The target is the LpdD-like chaperone-like domain-containing protein of Brockia lithotrophica, possibly a single domain of it.

Target sequence: MSAEGMGMPLRFSCGDGPYRVEALLVHAGEDVVIVVGGGTRPHVGALGIFVPEEPESSGKPFVRKGHREDEVVRRILRAVESRVRGAAVVTAGIHIDAATPGEIRRLLAHVDCLAEDIARYLERNLRAADNRKGR

Starting minibinder: MYKIKPVDIEFKSDGSILIQVKASRGKKYAIIPLKIKDGKLFVGIENIKAKGVSEEELEKLIDEASEKALEVAKKLQ

Computed backbone of the complex, before any changes:
């Protein structure tokens, strides 16, 4: 598959109100870039990557000082790494002021929902790519 | 002749896909929101944004946008 074009960005969302999370997924040839945002202001608090030639690459996300989104990044990477032919990059930035443990739990449930939806899309996309090759 | 393109695609947690389709010709345009769920298509008529497009033209563009959205959704499944 040629890496010449970038596909139209795809959006995913789960949850409502202040606990809504969303992701923007961009195809860059066989690679994907996923930006996860939520809460009051999207940003980049953590970053991770899966690289097929180095499968352990997804295990250690980078997390900025004072941020805790590495678990969000790990959850998304675990869901997608078996469903991409190339690399997968995930950034996450989610902010809720003075979040309680219950609010954090609700947010992570929406992250899991997002991860499931993204994984389902990528699995279908992988099958569609196989069909275009005449399989 | 209007150029028909999807300009936004959103997967919702309820399994629906929201697609915004833009029809444009010079400075005329319409952005037509469509929702696809369980193989059914719904047109967000109350949320159409248009400039310079007559009502007669818009009716045809809604049909064309609907066909494009179904085509796009089929490729995404």
């Amino acid at each position: 598959m040629s890496a010449e074009g970038m596909g139209m960005p795809l959006r995913f969302s789960c949850g409502d109100g202040p606990y809504r999370v969303e992701a923007l997924l961009v195809h860059a040839g066989e690679d994907v870039v996923i930006v996860v945002g939520g809460g009051t202001r999207p940003h980049v608090g953590a970053l991770g990557i899966f690289v097929p030639e180095e499968p352990e690459s997804s295990g250690k996300p980078f997390v900025r000082k004072g941020h805790r989104e590495d678990e969000v990044v790990r959850r998304i990477l675990r869901a997608v790494e078996s469903r991409v032919r190339g690399a997968a990059v995930v950034t996450a930035g989610i902010h809720i002021d003075a979040a309680t443990p219950g609010e954090i739990r609700r947010l992570l449930a929406h992250v899991d929902c997002l991860a499931e939806d993204i994984a389902r899309y990528l699995e279908r996309n992988l099958r569609a790519a196989d069909n275009r090759k005449g399989r | 002749m209007y150029k028909i393109k999807p300009v936004d695609i959103e997967f919702k947690s309820d399994g629906s896909i929201l697609i915004q389709v833009k029809a444009s010709r010079g400075k005329k345009y319409a952005i037509i929101p469509l929702k696809i769920k369980d193989g059914k298509l719904f047109v967000g008529i109350e949320n159409i944004k248009a400039k310079g497009v007559s009502e007669e033209e818009l009716e045809k563009l809604i049909d064309e946008a609907s066909e494009k959205a179904l085509e796009v959704a089929k490729k995404l499944q």

All structures and binding outcomes described here are computed predictions, not measurements.

The first candidate carries S13P. Binder S13, in a loop after the first strand, makes a backbone hydrogen bond with target S13 and rests against target C14. Predicted binding is essentially unchanged, so the starting design remains the current lead. The proline touches target S13, C14 and C113, which may offset the loss of backbone bonds from binder positions 11 and 13 to target S13.

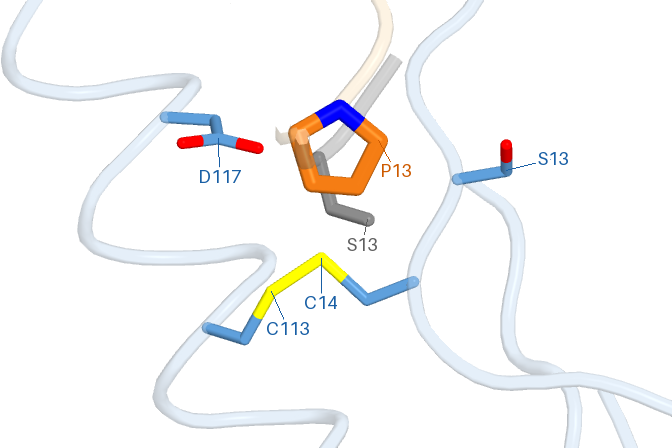
Binder S13P near target S13, C14, C113 and D117, with the old side chain gray, the new one orange and target residues blue. Dashes in these pictures mark polar contacts in a single prediction; the text follows the consensus of the predictions, so the two can differ.

E10Q and F11Y alter the first strand. Binder E10 forms salt bridges with target R11 and R20, while binder F11 lies against target L10, F12 and Y121. This candidate is a poorer predicted binder. It cannot be placed reliably on the target, so the lost charge and the added hydroxyl both remain possible causes.

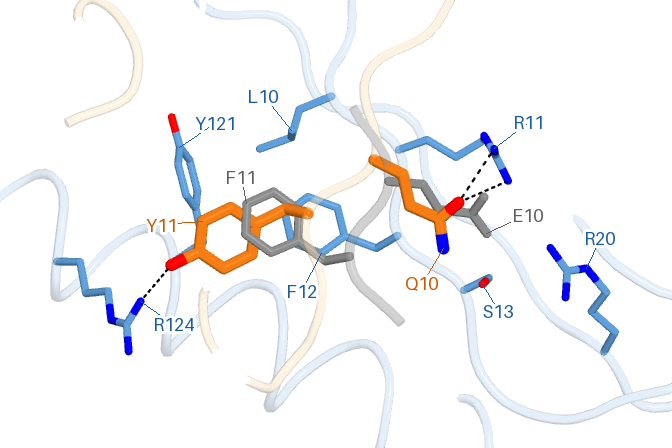
Binder F11Y and E10Q with target L10, R11, F12, R20 and Y121.

F11V puts a small, branched side chain in place of that same ring, next to target L10, F12 and Y121. Computed binding goes up, and this becomes the current lead. Valine gives up target Y121 but retains L10, F12 and the backbone bond to R11. Binder S13 gains a hydrogen bond to target D117, while binder E10 loses its links to target S13 and R20. Valine favors strand geometry and may fit this hydrophobic patch more comfortably.

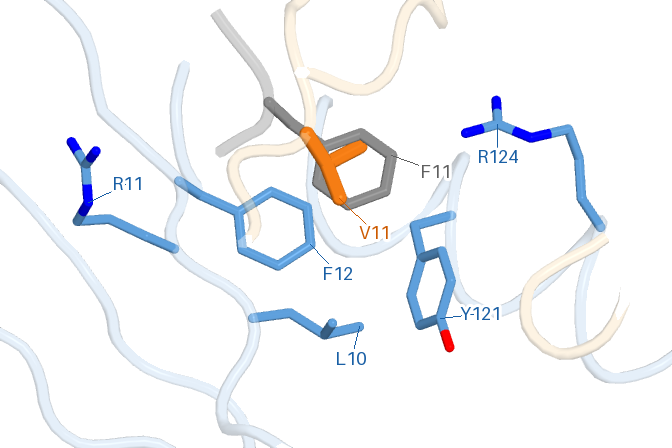
Binder F11V beside target L10, R11, F12 and Y121.

The next candidate combines V7K, D8E, V11Y and Q77N. Binder V11 occupies the hydrophobic patch and D8 pairs with target R11, whereas binder V7 only grazes target M8, and Q77 target R124 and A128. Predicted affinity is much lower. No dependable pose emerges; a bulky tyrosine may crowd the patch, but its effect is not isolated.

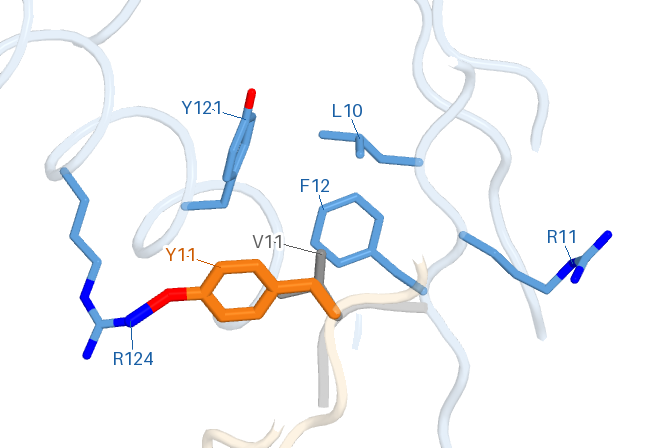
Binder V11Y with target L10, F12, Y121 and R124.

V11Y is also tried with P6V, S13E and I45A. Besides the valine on the patch, these replace binder P6, which brushes target M8, binder S13, which bonds to target D117, and I45, which has no lasting contact. The set is predicted to destabilize the complex greatly. Its binding mode is uncertain, although tyrosine's bulk and a glutamate near the acidic D117 are plausible liabilities.

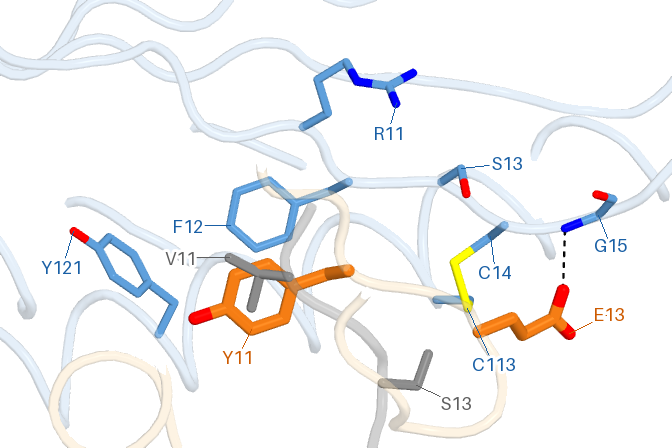
Binder V11Y and S13E near target F12, S13, C14 and Y121.

L41V and K75E change the binder's fourth strand and its helix, respectively. L41 makes no consistent target contact, and K75 only skims target E4 and N125. Predicted binding is improved, and both substitutions enter the current lead. E75 forms a salt bridge and a backbone hydrogen bond with target R132; binder V11 now reaches target Y121, and binder Q77 bonds to target R124. An acid facing an arginine is the likeliest explanation, though V41, still off the interface, could contribute through the fold.

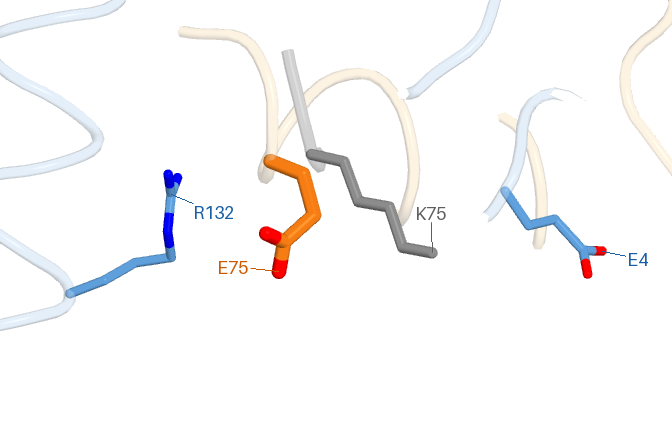
Binder K75E with target E4 and R132.

At the binder's C-terminus, L76W and Q77L are introduced together. L76 sits against target L10 and makes a backbone hydrogen bond to target N125, while Q77 bonds to target R124. Computed binding goes down. Tryptophan keeps the N125 bond but meets target H27 and Y121 instead of L10, and leucine touches Y121 and R124 without a hydrogen bond. These losses seem to outweigh a new backbone bond from binder G15 to target R124.

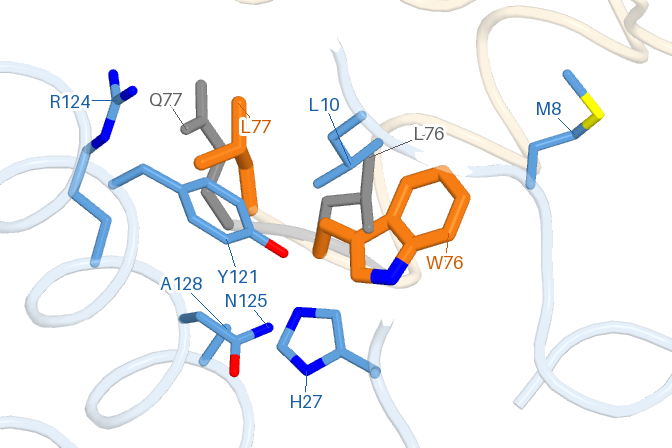
Binder L76W and Q77L among target L10, H27, Y121, R124 and N125.

Another candidate pairs E10Q with S13P. In the current lead, E10 forms a salt bridge with target R11, and binder S13 lies just within reach of target D117 and R120. Predicted affinity is lower. Glutamine hydrogen-bonds to R11, and proline rests on D117. The lost charge or a stiffer loop could be responsible, although proline was tolerated in the starting design, where this loop had different partners.

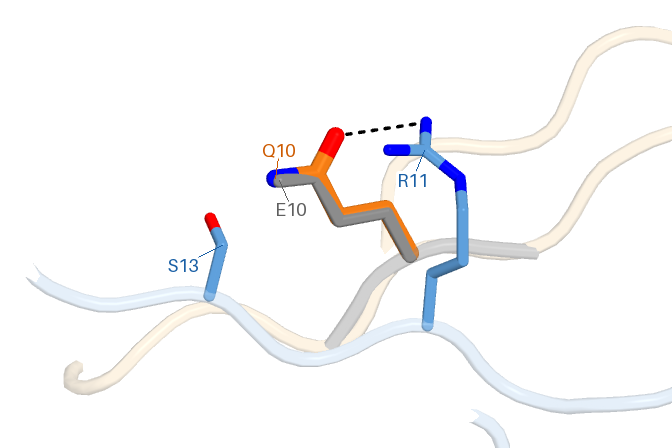
Binder E10Q beside target R11 and S13.

L76E alone replaces the binder leucine that contacts target L10 and N125. Predicted binding is sharply reduced, and no convincing complex forms in the model. A carboxylate is costly to shield from water, so the result suggests that position 76 needs a nonpolar side chain against L10.

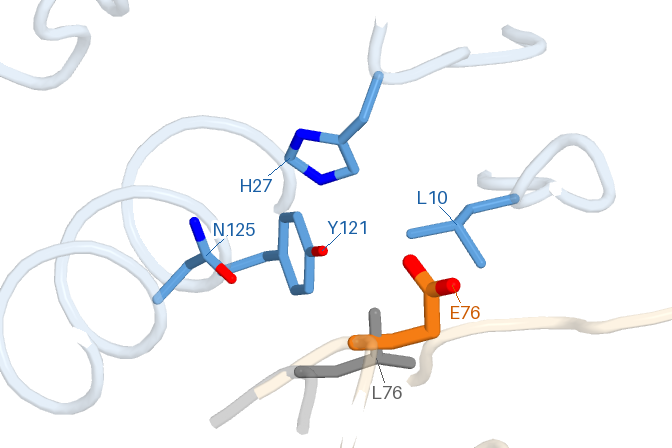
Binder L76E with target L10, H27, Y121 and N125.

About a helical turn earlier, V72Y enlarges a binder residue with no persistent target contact. Computed binding holds about level, and the substitution is not retained. Tyrosine also stays clear of the target, which probably explains the indifference.

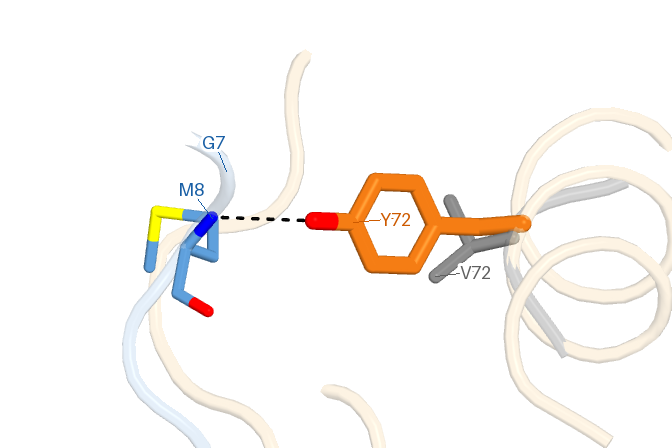
Binder V72Y shown with target G7 and M8.

Y2F, E10Q, L18N and I45E come as a group. Of the binder residues replaced, only E10 steadily engages the target, through its salt bridge with R11. The result is a better predicted binder, and all four pass into the current lead. Q10 lies against target R11 and hydrogen-bonds to it, while the other three remain outside the interface. These contacts do not explain the gain, and no single substitution can be credited.

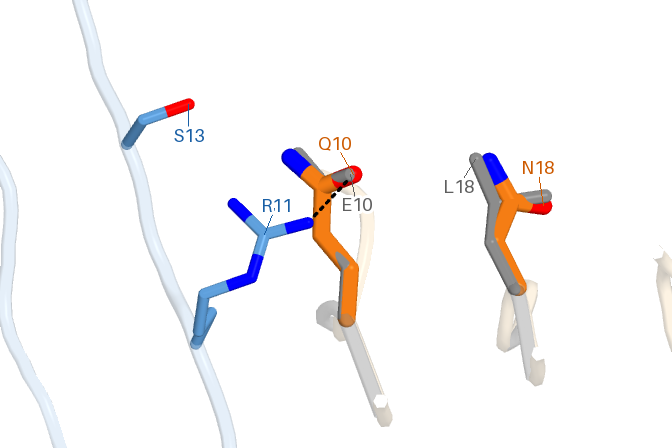
Binder E10Q and L18N with target R11 and S13.

S13P is next combined with S54T. Binder S13 now hydrogen-bonds to target D117 and makes a backbone bond to target R120; binder S54 is a loop residue without a regular partner on the target. The pair is predicted to destabilize the complex. Proline keeps the R120 bond but merely touches D117, and T54 adds no contact. Losing the serine's hydrogen bond is a reasonable explanation, though the threonine cannot be excluded.

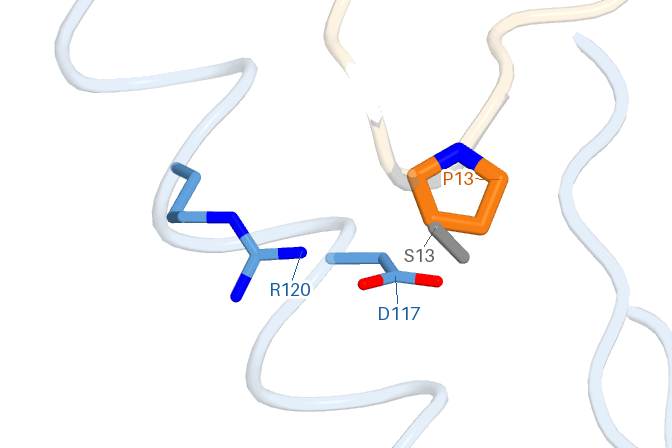
Binder S13P beside target D117 and R120.

I9R, E75S, L76K and Q77L alter both strand and helix end. Binder I9 covers target M8 and L10, while binder E75, L76 and Q77 bond to target R132, N125 and R124, respectively. Computed binding goes down steeply. The model yields no trustworthy contacts, but placing two positive charges around the nonpolar L10, on an arginine-rich face, is probably unfavorable.

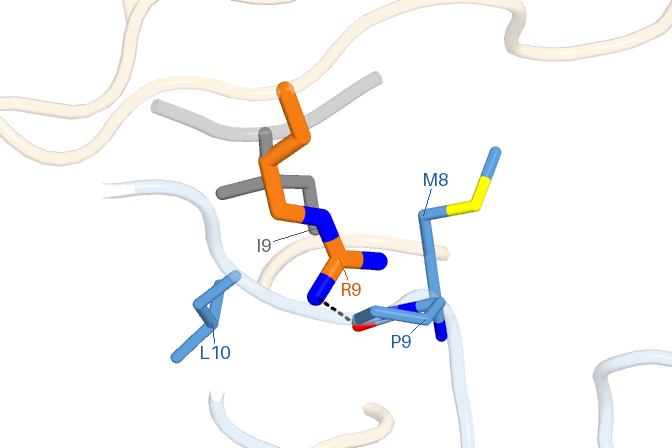
Binder I9R near target M8, P9 and L10.

A further candidate carries D8E, V11D, G15E and L76T. Binder D8 pairs with target R11, binder V11 and L76 share target L10, and binder G15 lightly contacts target R124. It is a far poorer predicted binder, with no well-defined pose. Aspartate on the hydrophobic patch and a shorter, more polar residue at 76 would both be expected to erode nonpolar packing.

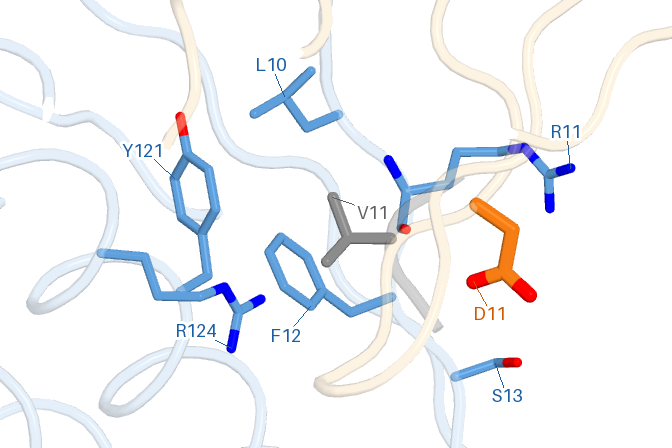
Binder V11D, overlaid on the earlier design's pose, with target L10, F12 and Y121.

V11F and E75K restore two starting residues. Binder V11 contacts target L10, F12 and Y121, and binder E75 makes a backbone bond with target R132. Predicted affinity is far lower. Phenylalanine keeps the valine's partners, but lysine loses hold of the target, and the bonds from binder L76 to target N125 and binder Q77 to target R124 disappear. Binder Q10 gains a bond to target S13. Repulsion from R132, perhaps compounded by the larger ring, may loosen the helix end.

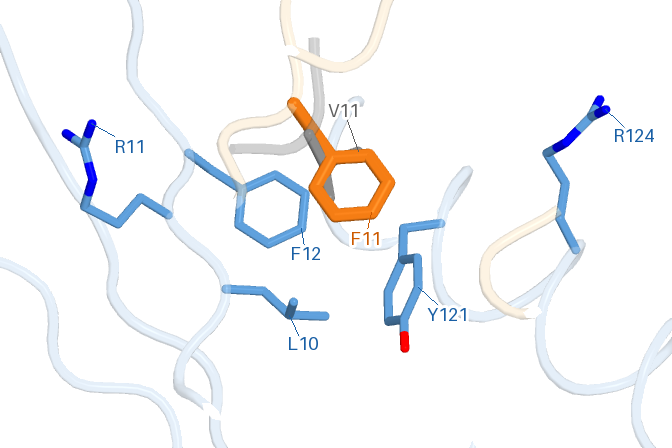
Binder V11F among target L10, R11, F12 and Y121.

D8R, K74E, E75D and L76A are introduced together. Binder D8 forms the salt bridge with target R11, K74 grazes target A128 and R132, E75 bonds to R132, and L76 meets target L10. Predicted binding is greatly reduced, and the binder's placement is unresolved. Arginine facing R11 and an alanine too short to cover L10 could each contribute.

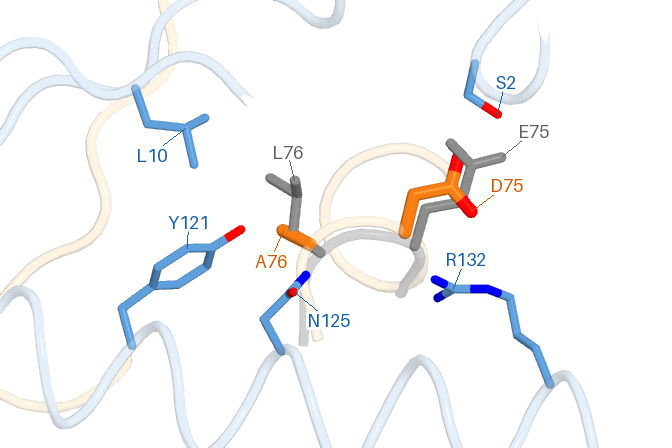
Binder E75D and L76A, overlaid on the earlier design's pose, with target L10, N125 and R132.

Q10G and L76Q replace the binder glutamine bonded to target R11 and the leucine resting on target L10. They are predicted to destabilize the complex severely. Without a reliable pose the cause is conjectural, but glycine tends to weaken strands, and glutamine at 76 is polar, like the glutamate tried there earlier.

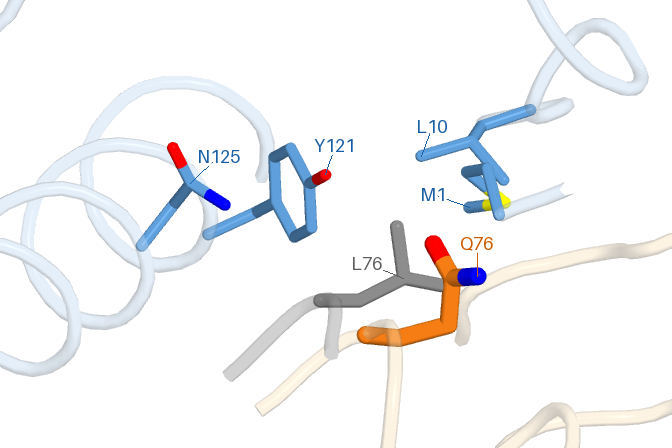
Binder L76Q near target L10, Y121 and N125.

D8Q, I9L, E75D and L76N each roughly preserve side-chain size. Binder D8 and E75 engage target R11 and R132, respectively, while binder I9 and L76 both touch target L10. Computed binding goes down by a wide margin, and no credible arrangement is found. Asparagine at 76 fits the pattern of other polar replacements there, although neutralizing D8 or making the two conservative changes may also matter.

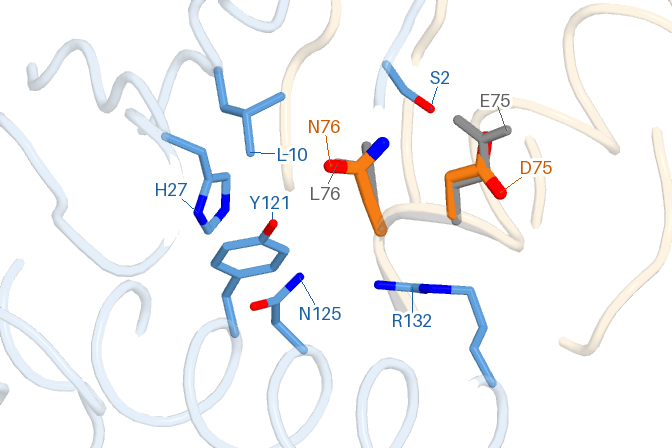
Binder L76N and E75D, overlaid on the earlier design's pose, with target L10, Y121, N125 and R132.

The best design overall carries Y2F, E10Q, F11V, L18N, L41V, I45E and K75E. Its predicted affinity is far higher than that of the starting design, and its interface is modeled with confidence.

Final sequence: MFKIKPVDIQVKSDGSINIQVKASRGKKYAIIPLKIKDGKVFVGEENIKAKGVSEEELEKLIDEASEKALEVAKELQ

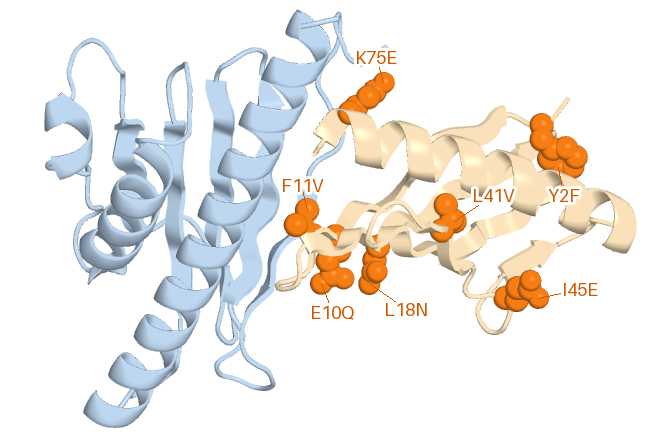
The final complex, with the target pale blue, the binder pale orange and side chains that differ from the start as orange spheres.

The predictions favor a binder that pairs its first strand with the backbone of target R11 and surrounds target L10 with aliphatic side chains: isoleucine at binder position 9, valine at 11 and leucine at 76. The evidence is clearest for the latter two, where single substitutions favor valine over phenylalanine and leucine over glutamate. Around this core, the favored designs offer acidic or polar partners: binder D8 and Q10 for target R11, binder S13 for target D117 and R120, binder E75 for target R132, and binder Q77 for target R124.

The predictions argue against charge at binder positions 9, 11 and 76, aromatic rings at 11, and polar, very small or bulky residues at 76. They also discourage positive charge at 8 or 75, opposite target arginines, and proline at 13 where serine can reach target D117. Most of these cautions rest on candidates with several substitutions and are correspondingly tentative.